Variants of a nanobody designed against Lactobacillus acylphosphatase

Target, acylphosphatase from Lactobacillus: MQTWELLAHGVVQGVGFRWGVQMLAQKMKLPGSVRNNPDGTVTIVIQGTPTDLVKFKAELPNAVPYAQISRLDTKVLPEMEQMHSFHVLY

Starting nanobody: QVQLQESGGGLVQAGGSLRLSCAASGFPVSSYDMGWYRQAPGKEREFVAAILWDGGIVYADSVKGRFTISRDNAKNTVYLQMNSLKPEDTAVYYCAAIDLRPRKRPYYWGQGTQVTVSS

Folding the sequences together gives this model.
């Protein structure tokens, strides 16, 4: 199990992005969270096997068709407690 | 047009080593997340390793410590160094480029190279 932090840049707020992220994570049964940041970016925290996380990142742009992701930074976080569901944070 | 060509596969004894190469054309490898996947007969294609566009490296647990992914931007090539090979590593190995723009199919695939590890 790994935890990744994805930082999405571009037109990613106010376009249904967090809902699309939640739907993909739930479809793949991956726990985590998503939140808008004050600077206009969106932070996604996602947990899973390396296989699932690479797939999640690759499929993310198609899951959020109204967003325009210009950049998607990935950080592998240190060992974290296992989450049990996916949450949209406000 | 994106094209990927794998090479370096072959037959090797258990405990041996191979180095796979993936030569890319139509795009710089430094601009995509690049990965290696493998598919054994009767199994689904599985993730092996990735080198992310920002330099991050990720391995599947089954190969961590034995396999090393790298890239050479001047040669536009990604490598997979495979050490301490086991019979369960036997598969067709595919290079992939991951396009993060909205698409129905975000992966570009090579044709694959066979790796066979005998006991």
């Amino acid at each position: 199990m790994q935890t990744w932090e994805l930082l999405a840049h571009g037109v990613v707020q106010g376009v249904g992005f967090r809902w699309g992220v939640q739907m993909l994570a739930q479809k793949m049964k991956l726990p985590g969270s998503v939140r808008n940041n004050p600077d206009g970016t969106v932070t996604i925290v996602i947990q899973g096997t390396p296989t699932d996380l690479v797939k999640f990142k690759a499929e993310l742009p198609n899951a959020v068709p109204y967003a325009q992701i210009s950049r998607l930074d990935t950080k592998v976080l240190p060992e974290m407690e296992q989450m049990h569901s996916f949450h949209v944070l406000y | 047009q994106v094209q990927l060509q794998e090479s370096g596969g072959g037959l090797v004894q258990a405990g041996g080593s191979l180095r796979l190469s993936c030569a890319a054309s139509g795009f710089p490898v430094s601009s995509y997340d690049m990965g290696w996947y493998r598919q054994a007969p009767g199994k689904e294609r599985e993730f092996v390793a990735a080198i992310l566009w920002d330099g991050g490296i990720v391995y599947a647990d089954s190969v961590k410590g034995r396999f090393t992914i790298s890239r050479d931007n001047a040669k536009n090539t990604v490598y997979l160094q495979m050490n301490s090979l086991k019979p369960e590593d036997t598969a067709v190995y595919y290079c992939a480029a991951i396009d993060l723009r909205p698409r129905k199919r975000p992966y570009y695939w090579g044709q694959g190279t066979q790796v066979t590890v005998s006991s």

All structures and outcomes described here were predicted by computation, and none was checked by experiment.

1. Y107W, in the nanobody's CDR3, came out behind the starting design in the prediction. Y107 had rested against A58, in a helix of the target, whereas the mutant could not be placed on the target reliably. The larger indole ring may have been too bulky for a close fit against the helix. The starting sequence remained the working design.

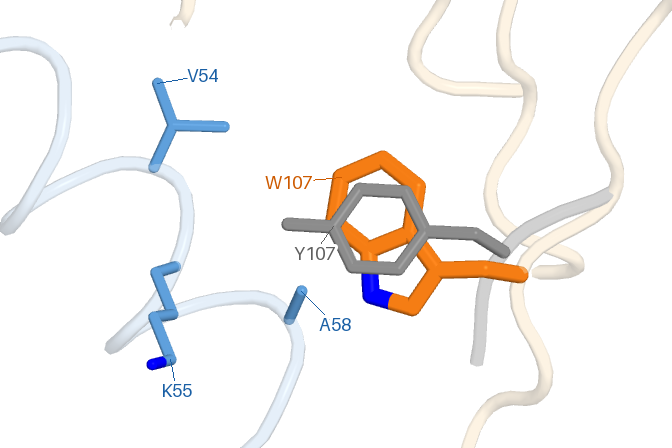
Y107W laid onto the earlier design's pose, with the old side chain in gray, the new one in orange and target V54, K55 and A58 in blue. The close-ups each come from a single predicted structure, whose polar contacts are dashed; the description keeps to bonds found in a majority of the models.

2. The neighboring CDR3 change P106S also fell behind and was dropped. P106 had likewise lain against target A58, and with serine no dependable binding arrangement emerged. Proline supplies both a nonpolar ring and a constrained backbone, so a flexible, polar replacement could have cost the contact itself or the loop shape that presented it.

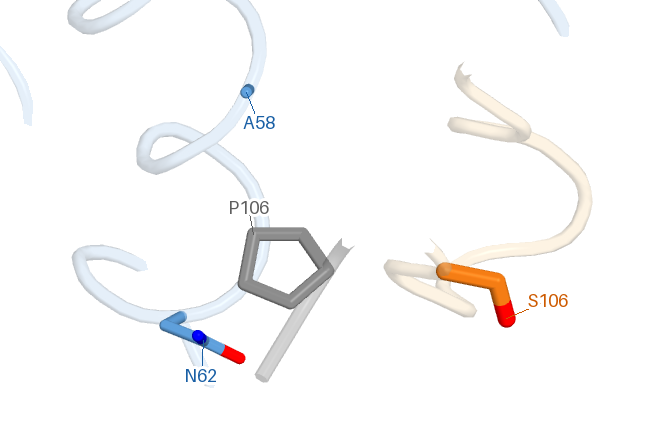
P106S, shown with target A58 and N62.

3. D54E, in CDR2, came out ahead. D54 had sat near the similarly charged target D73. Glutamate kept that unfavorable pairing, but it also lay against target D73 and T74 and hydrogen-bonded to the T74 backbone, while nanobody V58 gained contact with target P50. The extra methylene probably gave the side chain enough reach to engage this strand. The mutant became the working design.

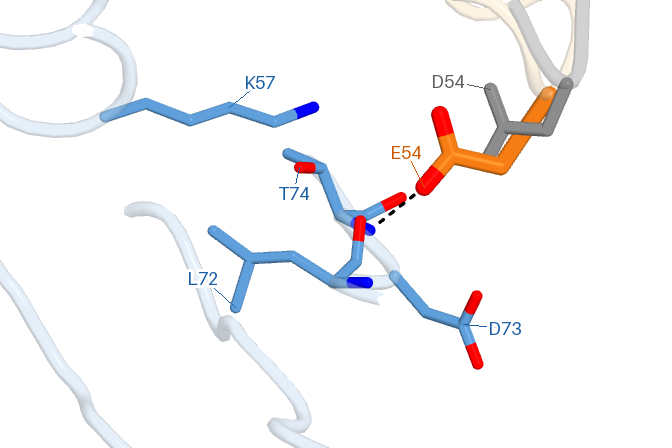
D54E beside target K57, L72, D73 and T74.

4. With L52V, in CDR2, the mutant finished far behind the working design. L52 had been in contact with target T74, but the valine mutant had no trustworthy placement. Valine is shorter than leucine and branches next to the backbone, which suggested that nonpolar character was insufficient here without a suitable shape. Leucine was retained.

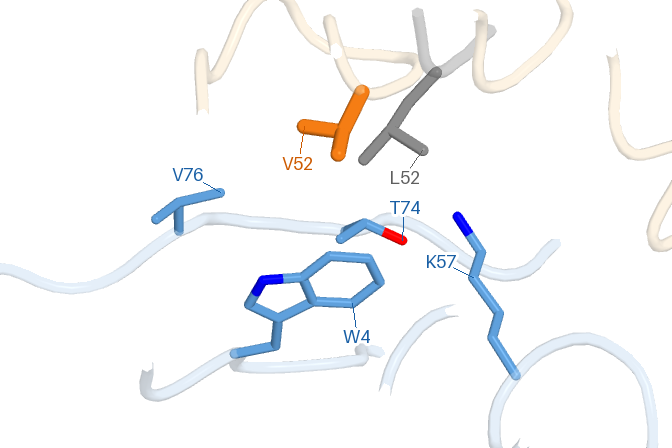
L52V with target W4, K57, T74 and V76.

5. The prediction put G56I, also in CDR2, ahead. Glycine had made no consistent contact, whereas isoleucine settled against target T74. Elsewhere, nanobody L52 gained contact with target W4, and nanobody V58 lost its contact with target P50. The added hydrocarbon plausibly helped by covering more of the target's strand surface, and the change was carried forward.

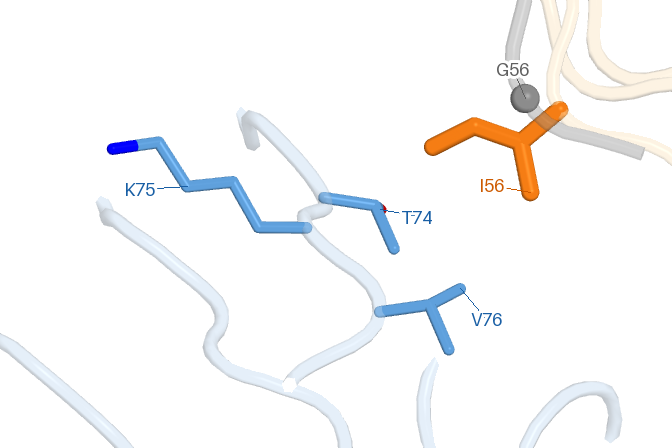
G56I next to target T74, K75 and V76.

6. R103G, in CDR3, came out about level with the working design. The backbone of R103 had hydrogen-bonded to target N62, which glycine only grazed. Meanwhile, nanobody V58 picked up contact with target P50, and nanobody L100 with target P61. Either these gains offset the loss or the arginine had contributed little. The change was not adopted.

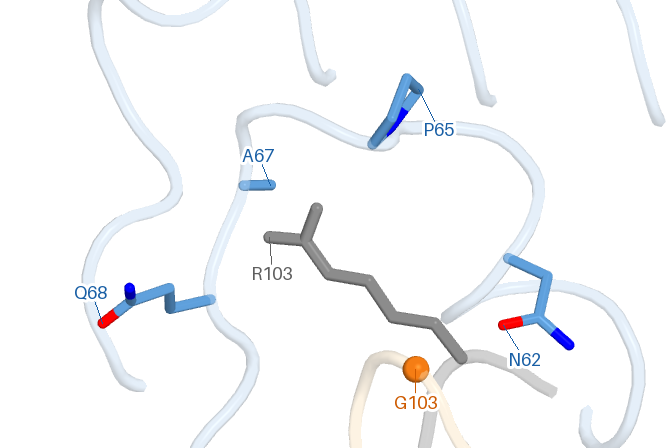
R103G with target N62, P65, A67 and Q68.

7. The CDR3 change P102A moved the design ahead. Both proline and alanine only skimmed target P61 and N62, so the contacts at this position did not explain the result. Nanobody R103 did gain contact with target P65, and removing the rigid proline may have let the loop settle more favorably. A102 entered the working design.

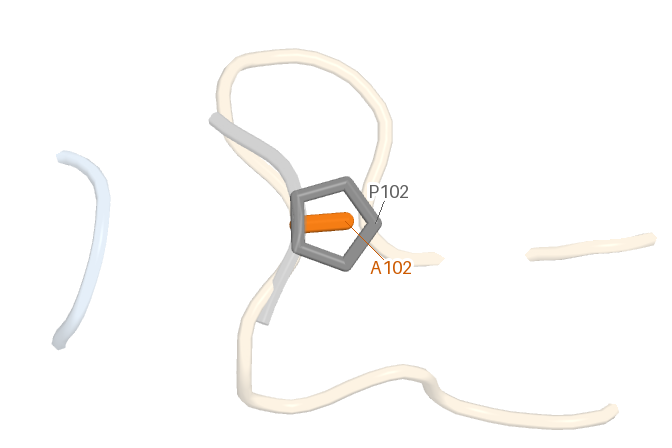
P102A, with no target residue near enough to be drawn.

8. L52F/W53S, a double change in CDR2, ended roughly even and was not kept. F52 preserved leucine's contacts with target W4 and T74 and also reached target K57. W53 had lain against target R71 and D73 and hydrogen-bonded to the backbone of target L72, but serine made no lasting contact. Nanobody E54 and I56 also ceased to rest on T74. The larger F52 may have compensated for these losses, although neither change was examined alone.

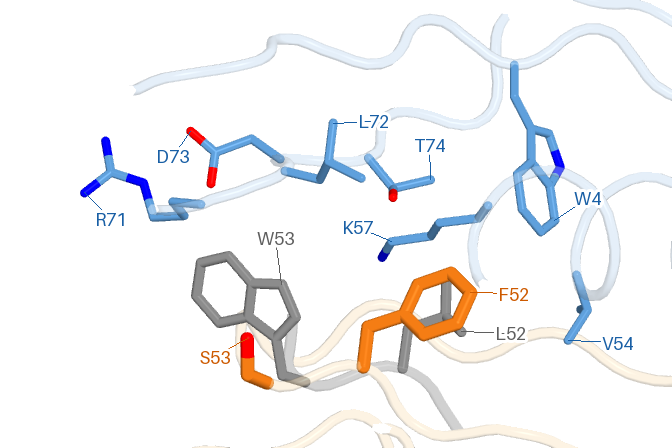
L52F/W53S among target W4, V54, K57, R71, L72, D73 and T74.

9. L52A, in CDR2, came out behind. Leucine had bridged target W4 and T74, whereas alanine merely brushed target K57, and nanobody W53 lost its contact with target D73. A methyl group was probably too small to fill this space. Size alone could not explain why valine had fared worse still in an earlier background, and its branching may have been an added penalty. L52 stayed.

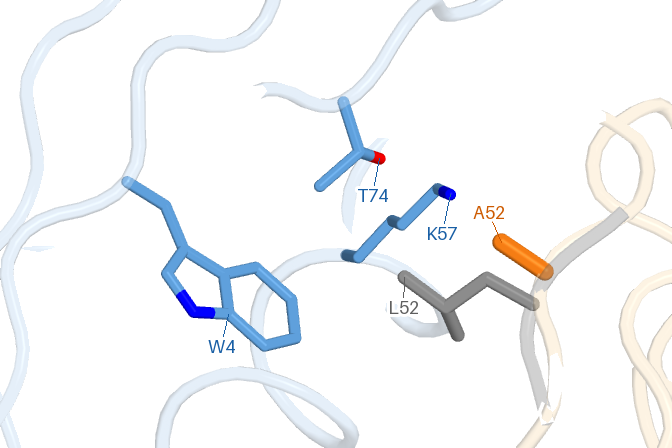
L52A near target W4, K57 and T74.

10. I56P/R103F, spanning CDR2 and CDR3, fell behind and was discarded. I56 had covered target T74 and V76, but proline kept only a faint contact with V76. F103 lay against target N62 and P65, without arginine's hydrogen bond to the P65 backbone. Nanobody E54 gained contact with target D73 as nanobody W53 lost it, and nanobody L100 parted from target L72. Reduced strand coverage was a plausible cause, but the effects of the two changes could not be separated.

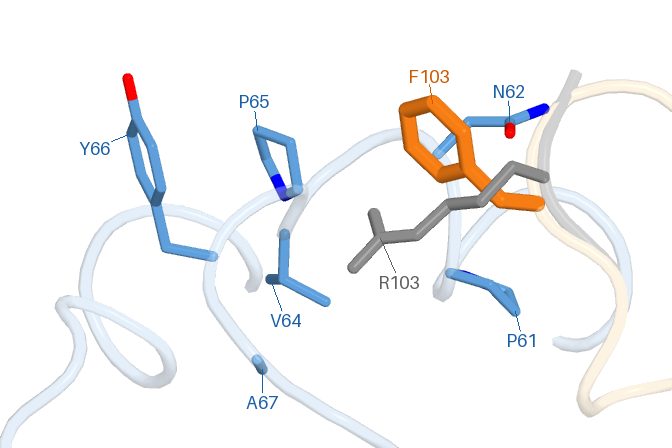
R103F with target P61, N62, V64, P65, Y66 and A67.

11. K104R, in CDR3, left the prediction essentially unchanged. Lysine and arginine each hydrogen-bonded to target N62 through the nanobody backbone. An exchange that preserved both the positive charge and this main-chain bond presumably altered little that the target could sense. The working design kept K104.

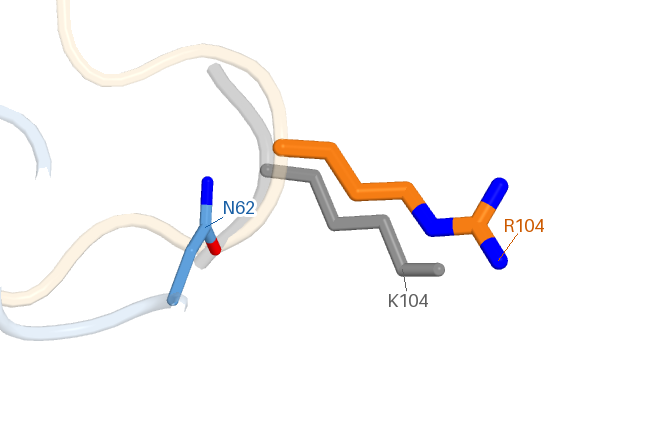
K104R beside target N62.

12. The mutant E54I/R103N, changed in CDR2 and CDR3, came out far behind. E54 had contacted target T74 and R103 had contacted target P65, each hydrogen-bonding to its partner's backbone, but the mutant yielded no reliable complex. Isoleucine's side chain cannot form a hydrogen bond, and position 103 had earlier tolerated glycine, which made E54I the likelier cause, though it was never tested alone. Neither change was kept.

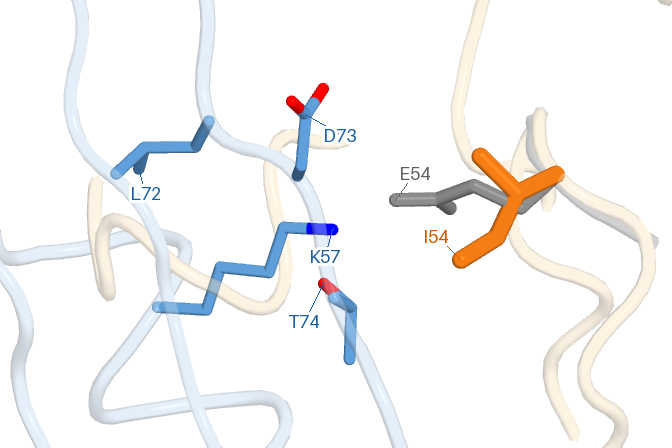
E54I laid onto the earlier design's pose, with target K57, L72, D73 and T74.

13. D99G/R101I, both in CDR3, came out ahead in the prediction. D99 had lacked a stable contact, and glycine lightly touched target A58. R101 had only skimmed target I69 and S70, whereas isoleucine sat against I69. In exchange, nanobody L100 lost contact with target K57 and L72, and nanobody R103 lost its hydrogen bond to the target P65 backbone. The nonpolar pairing of isoleucines, the backbone freedom of glycine or both may have outweighed these losses. The pair was carried forward.

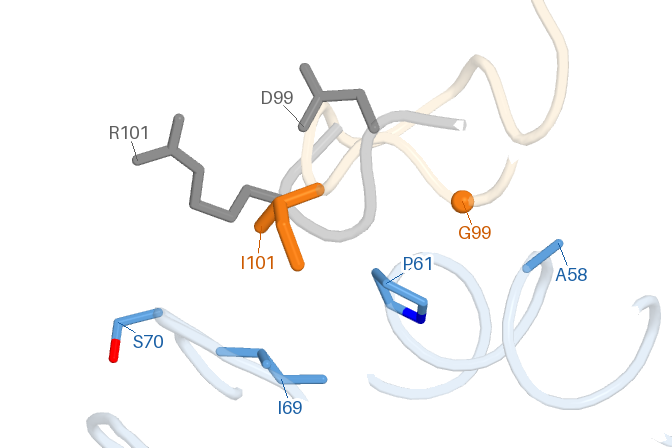
D99G/R101I with target A58, P61, I69 and S70.

14. A102Y, in CDR3, finished about level with the new working design. Alanine had been in marginal contact with target N62, and tyrosine found no regular partner. The side chain probably pointed away from the interface, where an aromatic ring would have little to offer or obstruct. Alanine was retained.

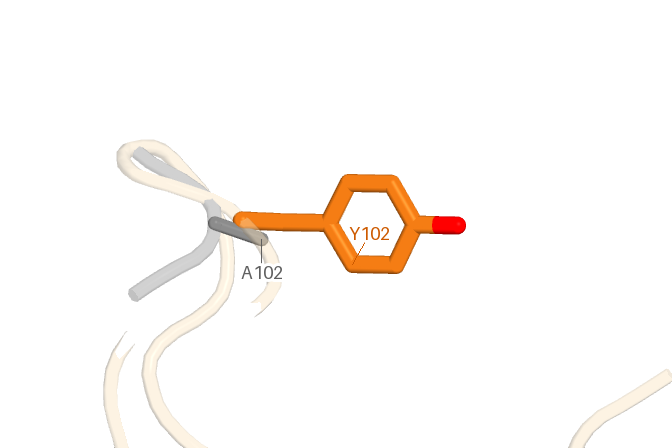
A102Y, with no target residue close enough to appear.

15. K104G, in CDR3, came out neither clearly ahead nor behind and was not adopted. The backbone hydrogen bond to target N62 survived removal of the side chain, consistent with a main-chain role for this position. Nanobody R103 gained contact with target P65 and hydrogen bonds to the backbones of target P61 and P65, but these additions brought no evident net benefit.

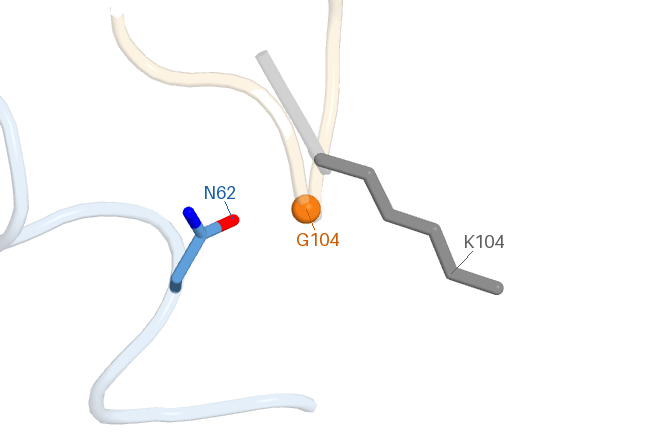
K104G next to target N62.

16. With R105G, also in CDR3, the prediction stayed about even. Arginine and glycine both made only glancing contact with target N62, suggesting that the long, charged side chain added little. Nanobody framework residue F47 lost its contact with target P50 at no apparent cost. R105 remained in the working design.

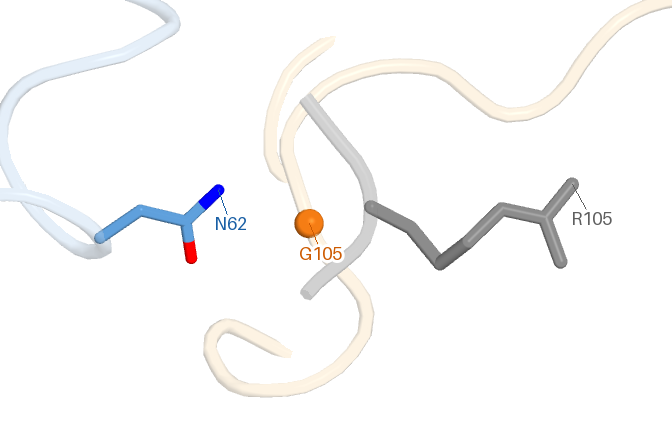
R105G shown with target N62.

The best design overall was mutant 13, which carried D54E/G56I/D99G/R101I/P102A. It came out far ahead of the starting nanobody in the prediction, and its interface was modelled with confidence.

Final nanobody: QVQLQESGGGLVQAGGSLRLSCAASGFPVSSYDMGWYRQAPGKEREFVAAILWEGIIVYADSVKGRFTISRDNAKNTVYLQMNSLKPEDTAVYYCAAIGLIARKRPYYWGQGTQVTVSS

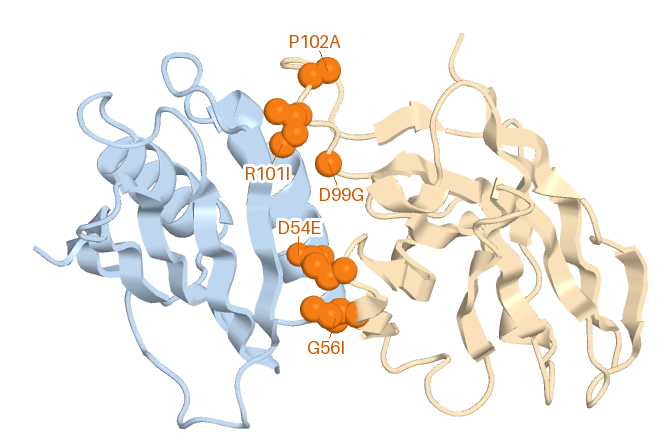
The whole final complex, with the target in pale blue, the nanobody in pale orange and the side chains that differ from the start as orange spheres.

Taken together, the predictions favored a binder that covered the target's strands with CDR2. Nanobody position 52 called for a sizeable nonpolar side chain against target W4 and T74: leucine served, and phenylalanine was tolerated alongside W53S. Isoleucine was preferred to glycine at position 56, where it also covered T74, and nanobody V58 rested on W4. At position 54, glutamate was preferred to aspartate. Despite the nearby charge of target D73, it reached the T74 backbone and, in the final model, formed a salt bridge with target K57, as did nanobody D33 in CDR1. Nanobody W53 lay across target R71 and D73 and bonded to the target L72 backbone, although its individual contribution was not established.

On the helical part of the site, the favored design presented nonpolar and aromatic side chains. Nanobody F47 met target P50, T51 and V54, while nanobody I98, P106 and Y107 gathered around target A58. Within CDR3, the predictions favored I101 against target I69 in combination with G99, and alanine over proline at position 102, with tyrosine doing about as well as alanine. Nanobody positions 103 to 105 each tolerated glycine, and position 104 bonded to target N62 through its backbone with every residue tried.

The predictions argued against shrinking nanobody L52 to valine or alanine, replacing P106 with serine or enlarging Y107 to tryptophan, and against the combinations I56P/R103F and E54I/R103N. They favored well-fitted nonpolar side chains around target W4, T74 and A58, supported by acidic groups within reach of target K57.